We started from a 67-residue minibinder, two helices joined by a loop, set against a bacterial RES domain-containing protein.

Target sequence: MVVYRIARSKFAKDLSGEGARLAGGRWNHKGTPVIYAAESRSLAALEALVHMSQAEFLIKRKVVTIEIPKSIIPKTIKTSDLPKAWRRYPPFFKLADIGTEWALEKKDLLLRVPSAVIPEEFNILINPLHPDIKLVKISRIEDFVYDNRLQNSMK

Starting design: MTKKEIISVIQEQIDKLDFIMDVMDAAVFGYLPSPDDPAPIARKSTMNDLVYAVLALEKLKEEVENQ

Computed backbone of the complex, before any changes:
Amino acid sequence: MVVYRIARSKFAKDLSGEGARLAGGRWNHKGTPVIYAAESRSLAALEALVHMSQAEFLIKRKVVTIEIPKSIIPKTIKTSDLPKAWRRYPPFFKLADIGTEWALEKKDLLLRVPSAVIPEEFNILINPLHPDIKLVKISRIEDFVYDNRLQNSMK
Amino acid sequence: MTKKEIISVIQEQIDKLDFIMDVMDAAVFGYLPSPDDPAPIARKSTMNDLVYAVLALEKLKEEVENQ
């Protein structure tokens, strides 16, 4: 399977999950490393875009293409298994419990989770603590630039 | 300091600011912003300041390289 990250140029090769470990996220508590990726370039771009400040359009970004063997099957979290308002801000603490437990159990390399931005689409979480992390390969790193019309619409 | 040492110190500061911005990006991954929440406004203002600091340091590094 192929998944995508949008990253700042300096961190384009990073598969440590250190940013998520320090910050925490929707699907991980602080202290647990996780790599957040999307199933498409457009979703990866949109996930970043919804939080971007105007000056961040001046920063160079990369799209990182990540390849994972087809024999590796993700554990999938269905929207039906989540609270009805699971997309709310602040996120339900239970979502970070689910992702943290998955990461620490080290049973599945991949957790497929619904996107809070586009709930019919999925993000792929990659577990840096899993023994099979060595099978995760960055196959391409390419310059990524948002269309100028997106910056202009944020006036 | 040599020219190379000056460039290295400037690059270290750029790297630190880039890391802070990377952590701030990870903190909001998958969140849907709320228009009534003041935290997104404060985050965007802080991120703008960090970006401009990086751009200023990159310009300084380029000026040192061209001496």

The binder's first helix lay along the target's R8, K10, F11 and L22. Its loop reached the target's R26, Y36, H51 and Y89, and its second helix covered the target from H51 to I59. Every structure and every effect on binding here came from a computer model, and none was measured.

## Variant 1

L55T changed a leucine in the binder's second helix that rested against the target's L58. Predicted affinity decreased, and the model could not place the binder reliably. Threonine is shorter, more polar and less suited to a helix, so it probably made a poorer partner for that leucine.

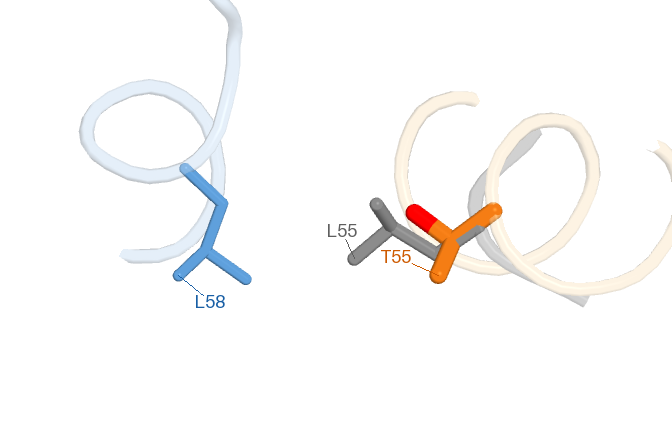
L55T beside the target's L58, with the old side chain gray, the new one orange and target residues blue, as in all the close-ups. In every panel, a dashed line is a polar contact in that particular model; the discussion ignores those that don't recur across predictions.

## Variant 2

D22N removed the charge from a first-helix residue lying against the target's F11. It came out ahead in the prediction and became the current lead. The asparagine kept that contact, while the binder's D18, M47 and Y52 picked up the target's K10, S53 and L58, respectively. A neutral amide may sit more comfortably against an aromatic ring than a carboxylate does.

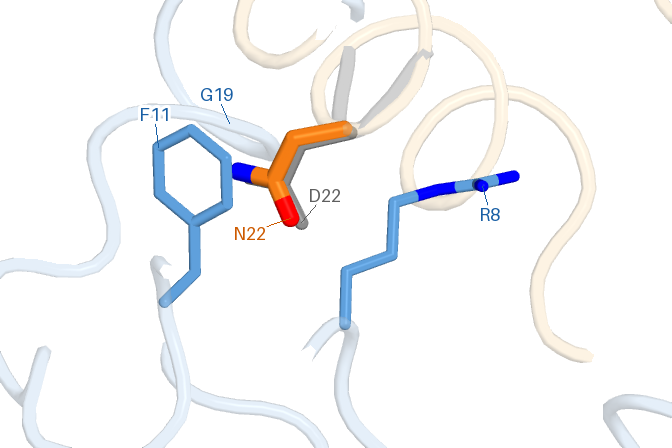
D22N with the target's R8, F11 and G19.

## Variant 3

In D15E/M21R/G30A, the original aspartate had paired with the target's K10, the methionine had touched its R8, and the loop glycine had made backbone hydrogen bonds to its R26 and E47. The variant was predicted to bind far more weakly, with no dependable pose. Arginine might repel R8, and alanine might strain the loop, but these effects could not be separated.

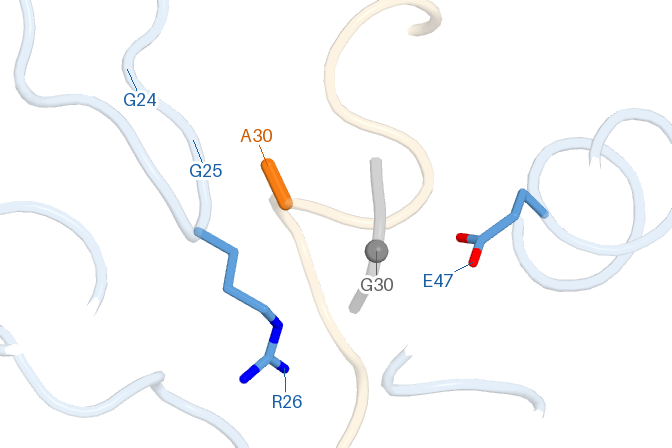
G30A, laid onto the earlier design's pose, with the target's G24, G25, R26 and E47.

## Variant 4

M21D changed only the methionine beside the target's R8. It was predicted to diminish binding sharply, and the binder's placement became uncertain. An acid near arginine can look attractive, but this site seemed to favor methionine's long, nonpolar reach over a short, charged group.

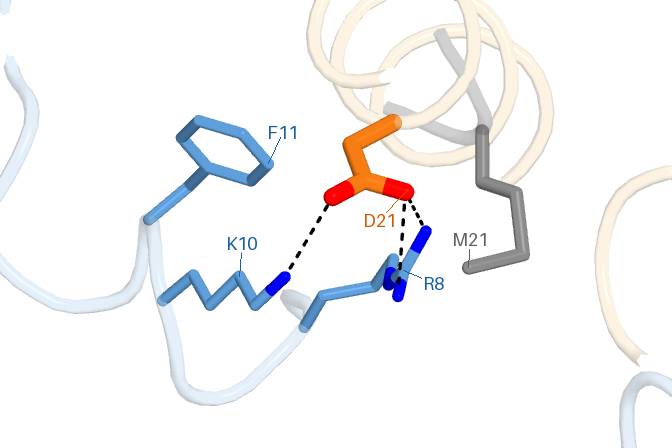
M21D with the target's R8, K10 and F11.

## Variant 5

N48D altered a second-helix residue that hydrogen-bonded to the target's S53 and the backbone of A55. Predicted affinity hardly moved, and the current lead stayed. Aspartate, nearly the same shape, made the same bonds, although the binder's D18 slipped off the target's K10.

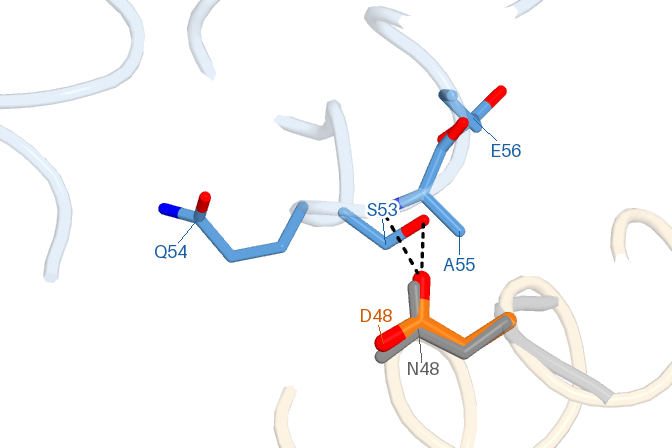
N48D with the target's S53, Q54, A55 and E56.

## Variant 6

F29A/N48D/D49N combined that swap, at the residue bonded to the target's S53 and A55, with two others. The loop phenylalanine had touched the target's Y36, E47 and N123, while the binder's D49 had no lasting contact. This variant came out far ahead in the prediction and became the current lead.

The binder's A29 still touched the target's Y36 and gained a backbone-to-backbone hydrogen bond with R26. The binder's L32 settled against the target's R87, A116 and V117, and D48 added a bond to the target's Q54 backbone. Some contacts went, including the binder's G30 bond to the target's E47. Removing the bulky ring may have let the loop reseat, though no single mutation could be credited.

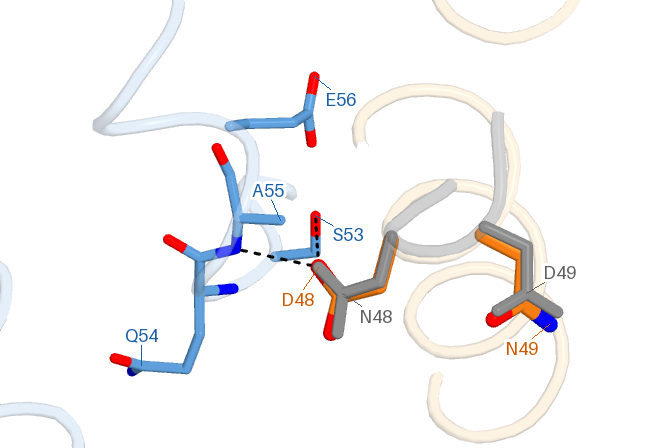
N48D and D49N with the target's S53, Q54, A55 and E56.

## Variant 7

S34D replaced a loop serine that lay against the target's Y89. It was predicted to boost binding, and the current lead now carried D22N/F29A/S34D/N48D/D49N. The aspartate touched the same tyrosine, so the contacts did not explain the gain.

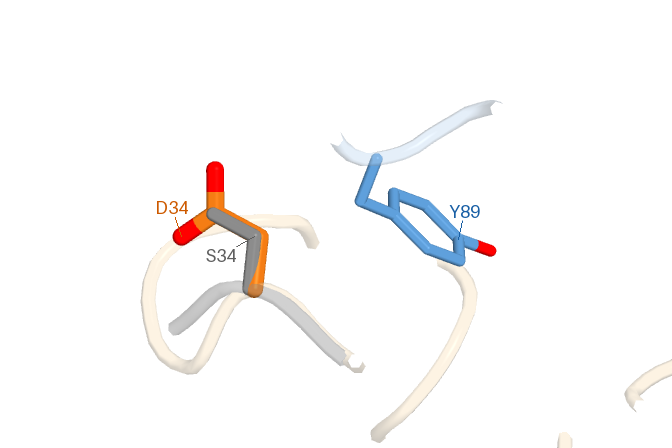
S34D beside the target's Y89.

## Variant 8

A26D/A29S/M47L changed alanines touching the target's G19 and Y36, respectively, and a methionine touching its S53 and E56. The variant was predicted to bind more weakly. The binder's D26 formed a salt bridge with the target's R5, S29 kept the alanine's contacts, and L47 lost the target's S53. A new salt bridge evidently did not guarantee a gain, though the source of the loss was unclear.

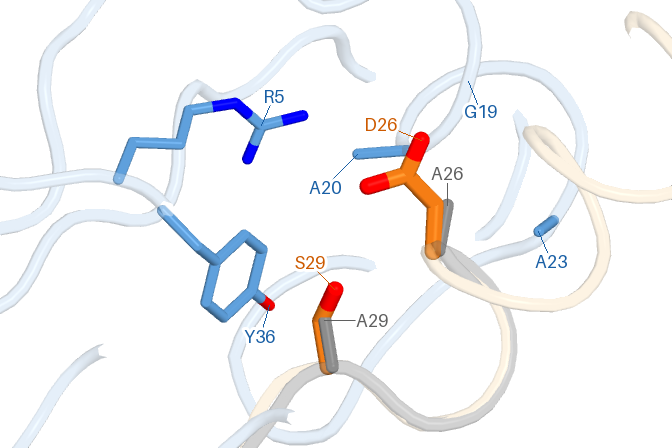
A26D and A29S with the target's R5, G19, A20, A23 and Y36.

## Variant 9

Next came D25Q/P40L/M47Q. The aspartate had formed a salt bridge with the target's R8, the proline had touched its Y89, and the methionine its S53 and E56. Predicted affinity decreased steeply. The binder's L40 kept the target's Y89 and Q47 hydrogen-bonded to E56, but Q25 only grazed R8, which paired with the binder's D18 instead. Losing the original bridge was one plausible cause, and the binder's K44 also let go of the target's H51 and M52.

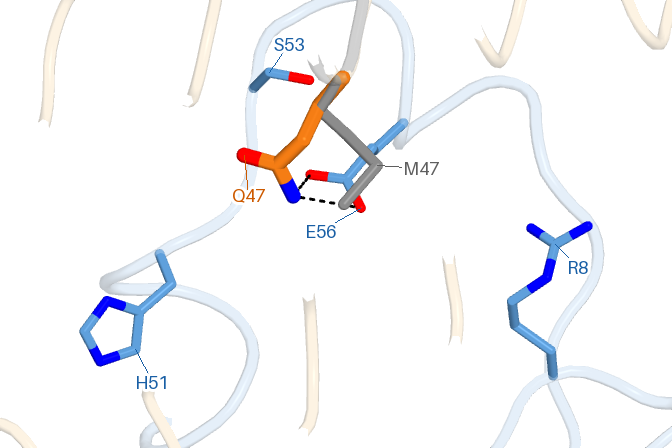
M47Q with the target's R8, H51, S53 and E56.

## Variant 10

D18Q changed a first-helix residue that only brushed the target's R8, K10 and F11. Predicted binding was essentially unchanged, and the mutation was not kept. Glutamine leaned on K10, but this peripheral position apparently contributed little either way.

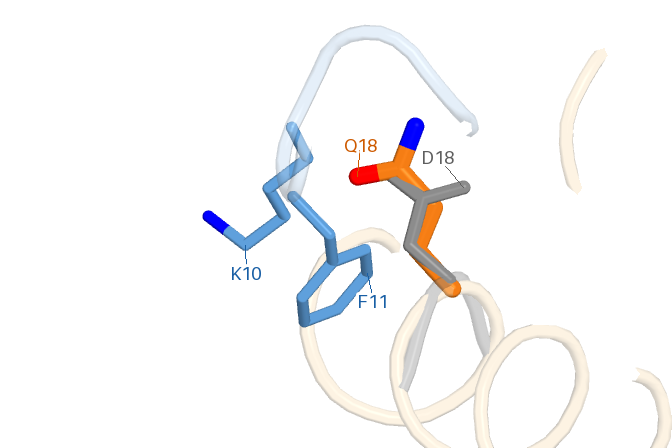
D18Q with the target's K10 and F11.

## Variant 11

M21Q/M47F/V51A replaced the methionine on the target's R8, the methionine on its S53 and E56, and a valine nestled against its A55, E56 and I59. The variant came out far behind in the prediction, without a trustworthy pose. Added polarity, a rigid ring or a cavity left by the valine could each have contributed.

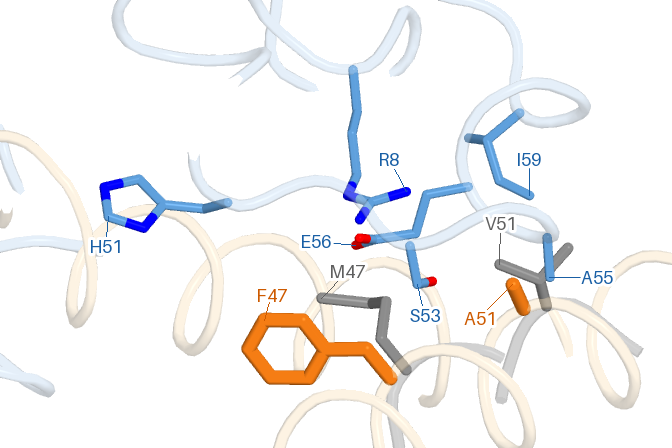
V51A and M47F with the target's R8, H51, S53, A55, E56 and I59.

## Variant 12

M21I offered a nonpolar replacement for the methionine against the target's R8. It was predicted to bind much more weakly. Isoleucine still touched R8, but that arginine traded its salt bridge with the binder's D25 for one with D18. The binder's F19 and V51 also lost the target's F11 and E56, respectively. Being nonpolar was apparently insufficient, and methionine's flexible, unbranched shape may have helped position R8.

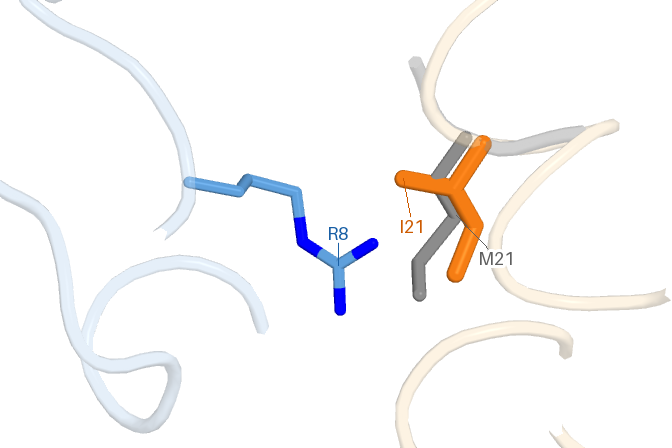
M21I beside the target's R8.

## Variant 13

D15E, now alone, lengthened the acid paired with the target's K10. The prediction came out about level, and the current lead remained. Glutamate kept the salt bridge, probably because a flexible lysine can meet either acid. This suggested that M21R, G30A or both lay behind variant 3's loss.

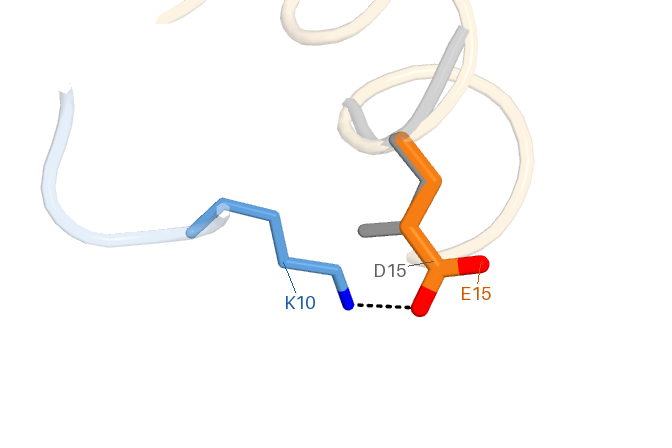
D15E beside the target's K10.

## Variant 14

A26G removed the methyl group that rested on the target's G19. The mutation was predicted to diminish binding. Glycine only skimmed that surface, and the binder's F19 lost the target's F11, although its M47 gained R8. Alanine probably filled a small space while also steadying the helix.

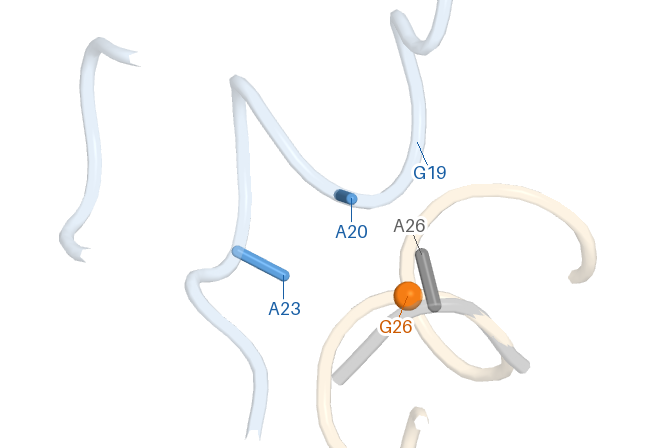
A26G with the target's G19, A20 and A23.

## Variant 15

V28L/A29Q/A39Q enlarged three binder residues. The valine had contacted the target's H51, A29 had met the target's R26 and Y36, and A39 had scarcely reached the target's Y89. There was a large decrease in predicted affinity. The binder's L28 and Q29 kept the old contacts and Q39 hydrogen-bonded to Y89, yet the binder's P40 lost that tyrosine and K44 lost the target's M52. The combined bulk may have disturbed the fit.

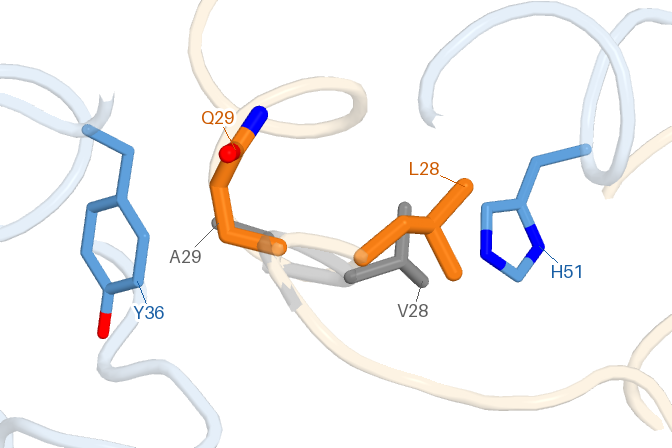
A29Q and V28L with the target's Y36 and H51.

## Variant 16

D25E lengthened the acid that bridged to the target's R8 and sat near its like-charged E56. The variant came out well behind in the prediction, by a large margin. Glutamate, still near E56, bridged to the target's R61 instead, leaving R8 to pair with the binder's D18. The binder's A29 also lost its backbone bond to the target's R26. Charge alone seemed insufficient here, and aspartate's exact reach probably mattered.

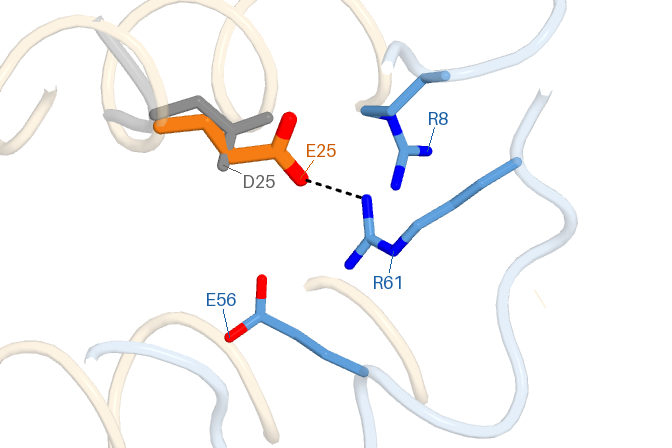
D25E with the target's R8, E56 and R61.

## Variant 17

L32Q put a polar side chain in place of the loop leucine lying on the target's R87, A116 and V117. It was predicted to diminish binding greatly. Glutamine hydrogen-bonded to R87 but left the other two, and the binder's A29 and P40 lost their holds on the target's R26 and Y89, respectively. The hydrogen bond apparently could not replace nonpolar packing.

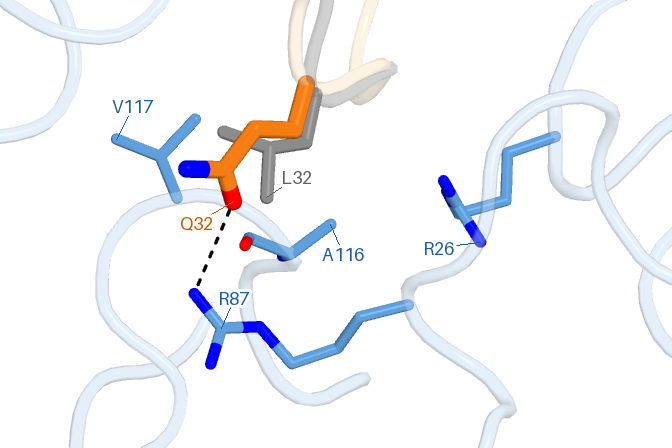
L32Q with the target's R26, R87, A116 and V117.

## Variant 18

L32F placed an aromatic ring where that leucine had met the target's R87, A116 and V117. Predicted affinity decreased, though less than with glutamine. Phenylalanine kept A116 and V117 but lost R87, suggesting that the patch favored both a nonpolar side chain and leucine's shape.

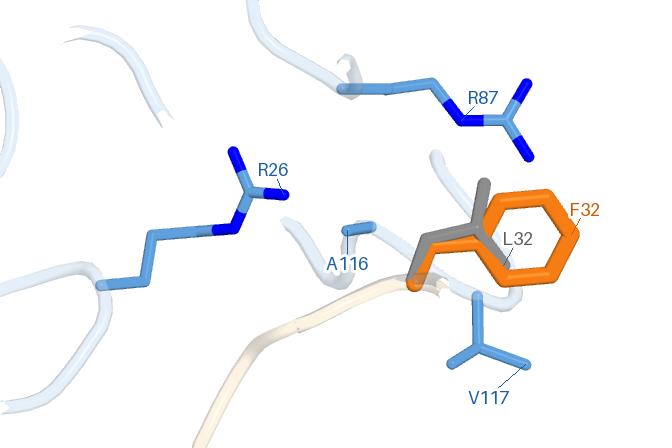
L32F with the target's R26, R87, A116 and V117.

## Variant 19

D18S/P33S/D48E changed the peripheral aspartate near the target's K10, the loop proline against its V50 and H51, and the aspartate bonded to its S53, Q54 and A55. The variant was predicted to bind far more weakly, and no reliable pose emerged. Serine may have loosened the loop, or glutamate overshot its partners, but neither was tested alone.

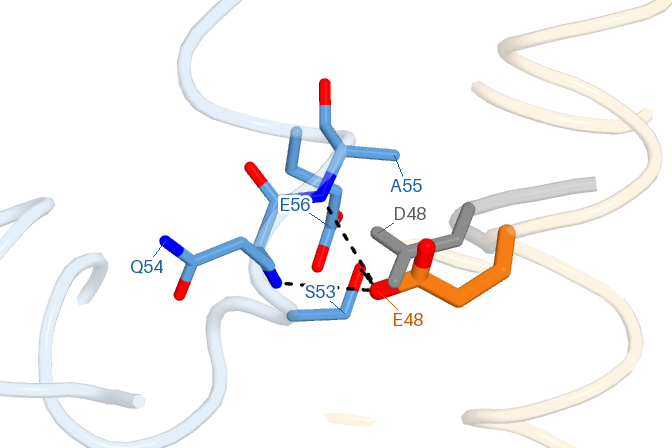
D48E with the target's S53, Q54, A55 and E56.

## The final design

The best design overall was variant 7, carrying D22N/F29A/S34D/N48D/D49N. It came out far ahead of the start in the prediction, with a confidently modelled interface.

Final design: MTKKEIISVIQEQIDKLDFIMNVMDAAVAGYLPDPDDPAPIARKSTMDNLVYAVLALEKLKEEVENQ

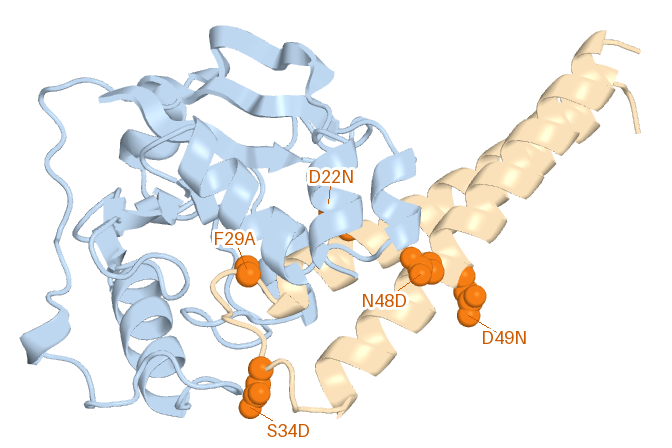
The whole final complex, with the target pale blue, the binder pale orange and side chains that differ from the start as orange spheres.

## What this target wanted

On the binder's first helix, the predictions favored methionine at 21 and aspartate at 25, both engaging the target's R8. They preferred neutral asparagine to aspartate at 22, beside the target's F11, and alanine at 26, against its G19. Either acid served at binder position 15.

In the binder's loop, they favored leucine at 32 for the target's R87, A116 and V117, and aspartate at 34 beside its Y89. The binder's A29 and G30 bonded through their backbones to the target's R26, with Y31 and P33 packed nearby, though none of these was tested alone.

On the second helix, the predictions favored leucine at 55 against the target's L58 and accepted asparagine or aspartate at 48, by the target's S53. The binder's M47 and V51 were changed only in combinations, all of which came out behind.

Above all, the predictions argued against disturbing the pair around the target's R8, even with similar residues, and against trading close nonpolar packing for polar groups. A new hydrogen bond or salt bridge was no assurance of tighter predicted binding when existing contacts slipped.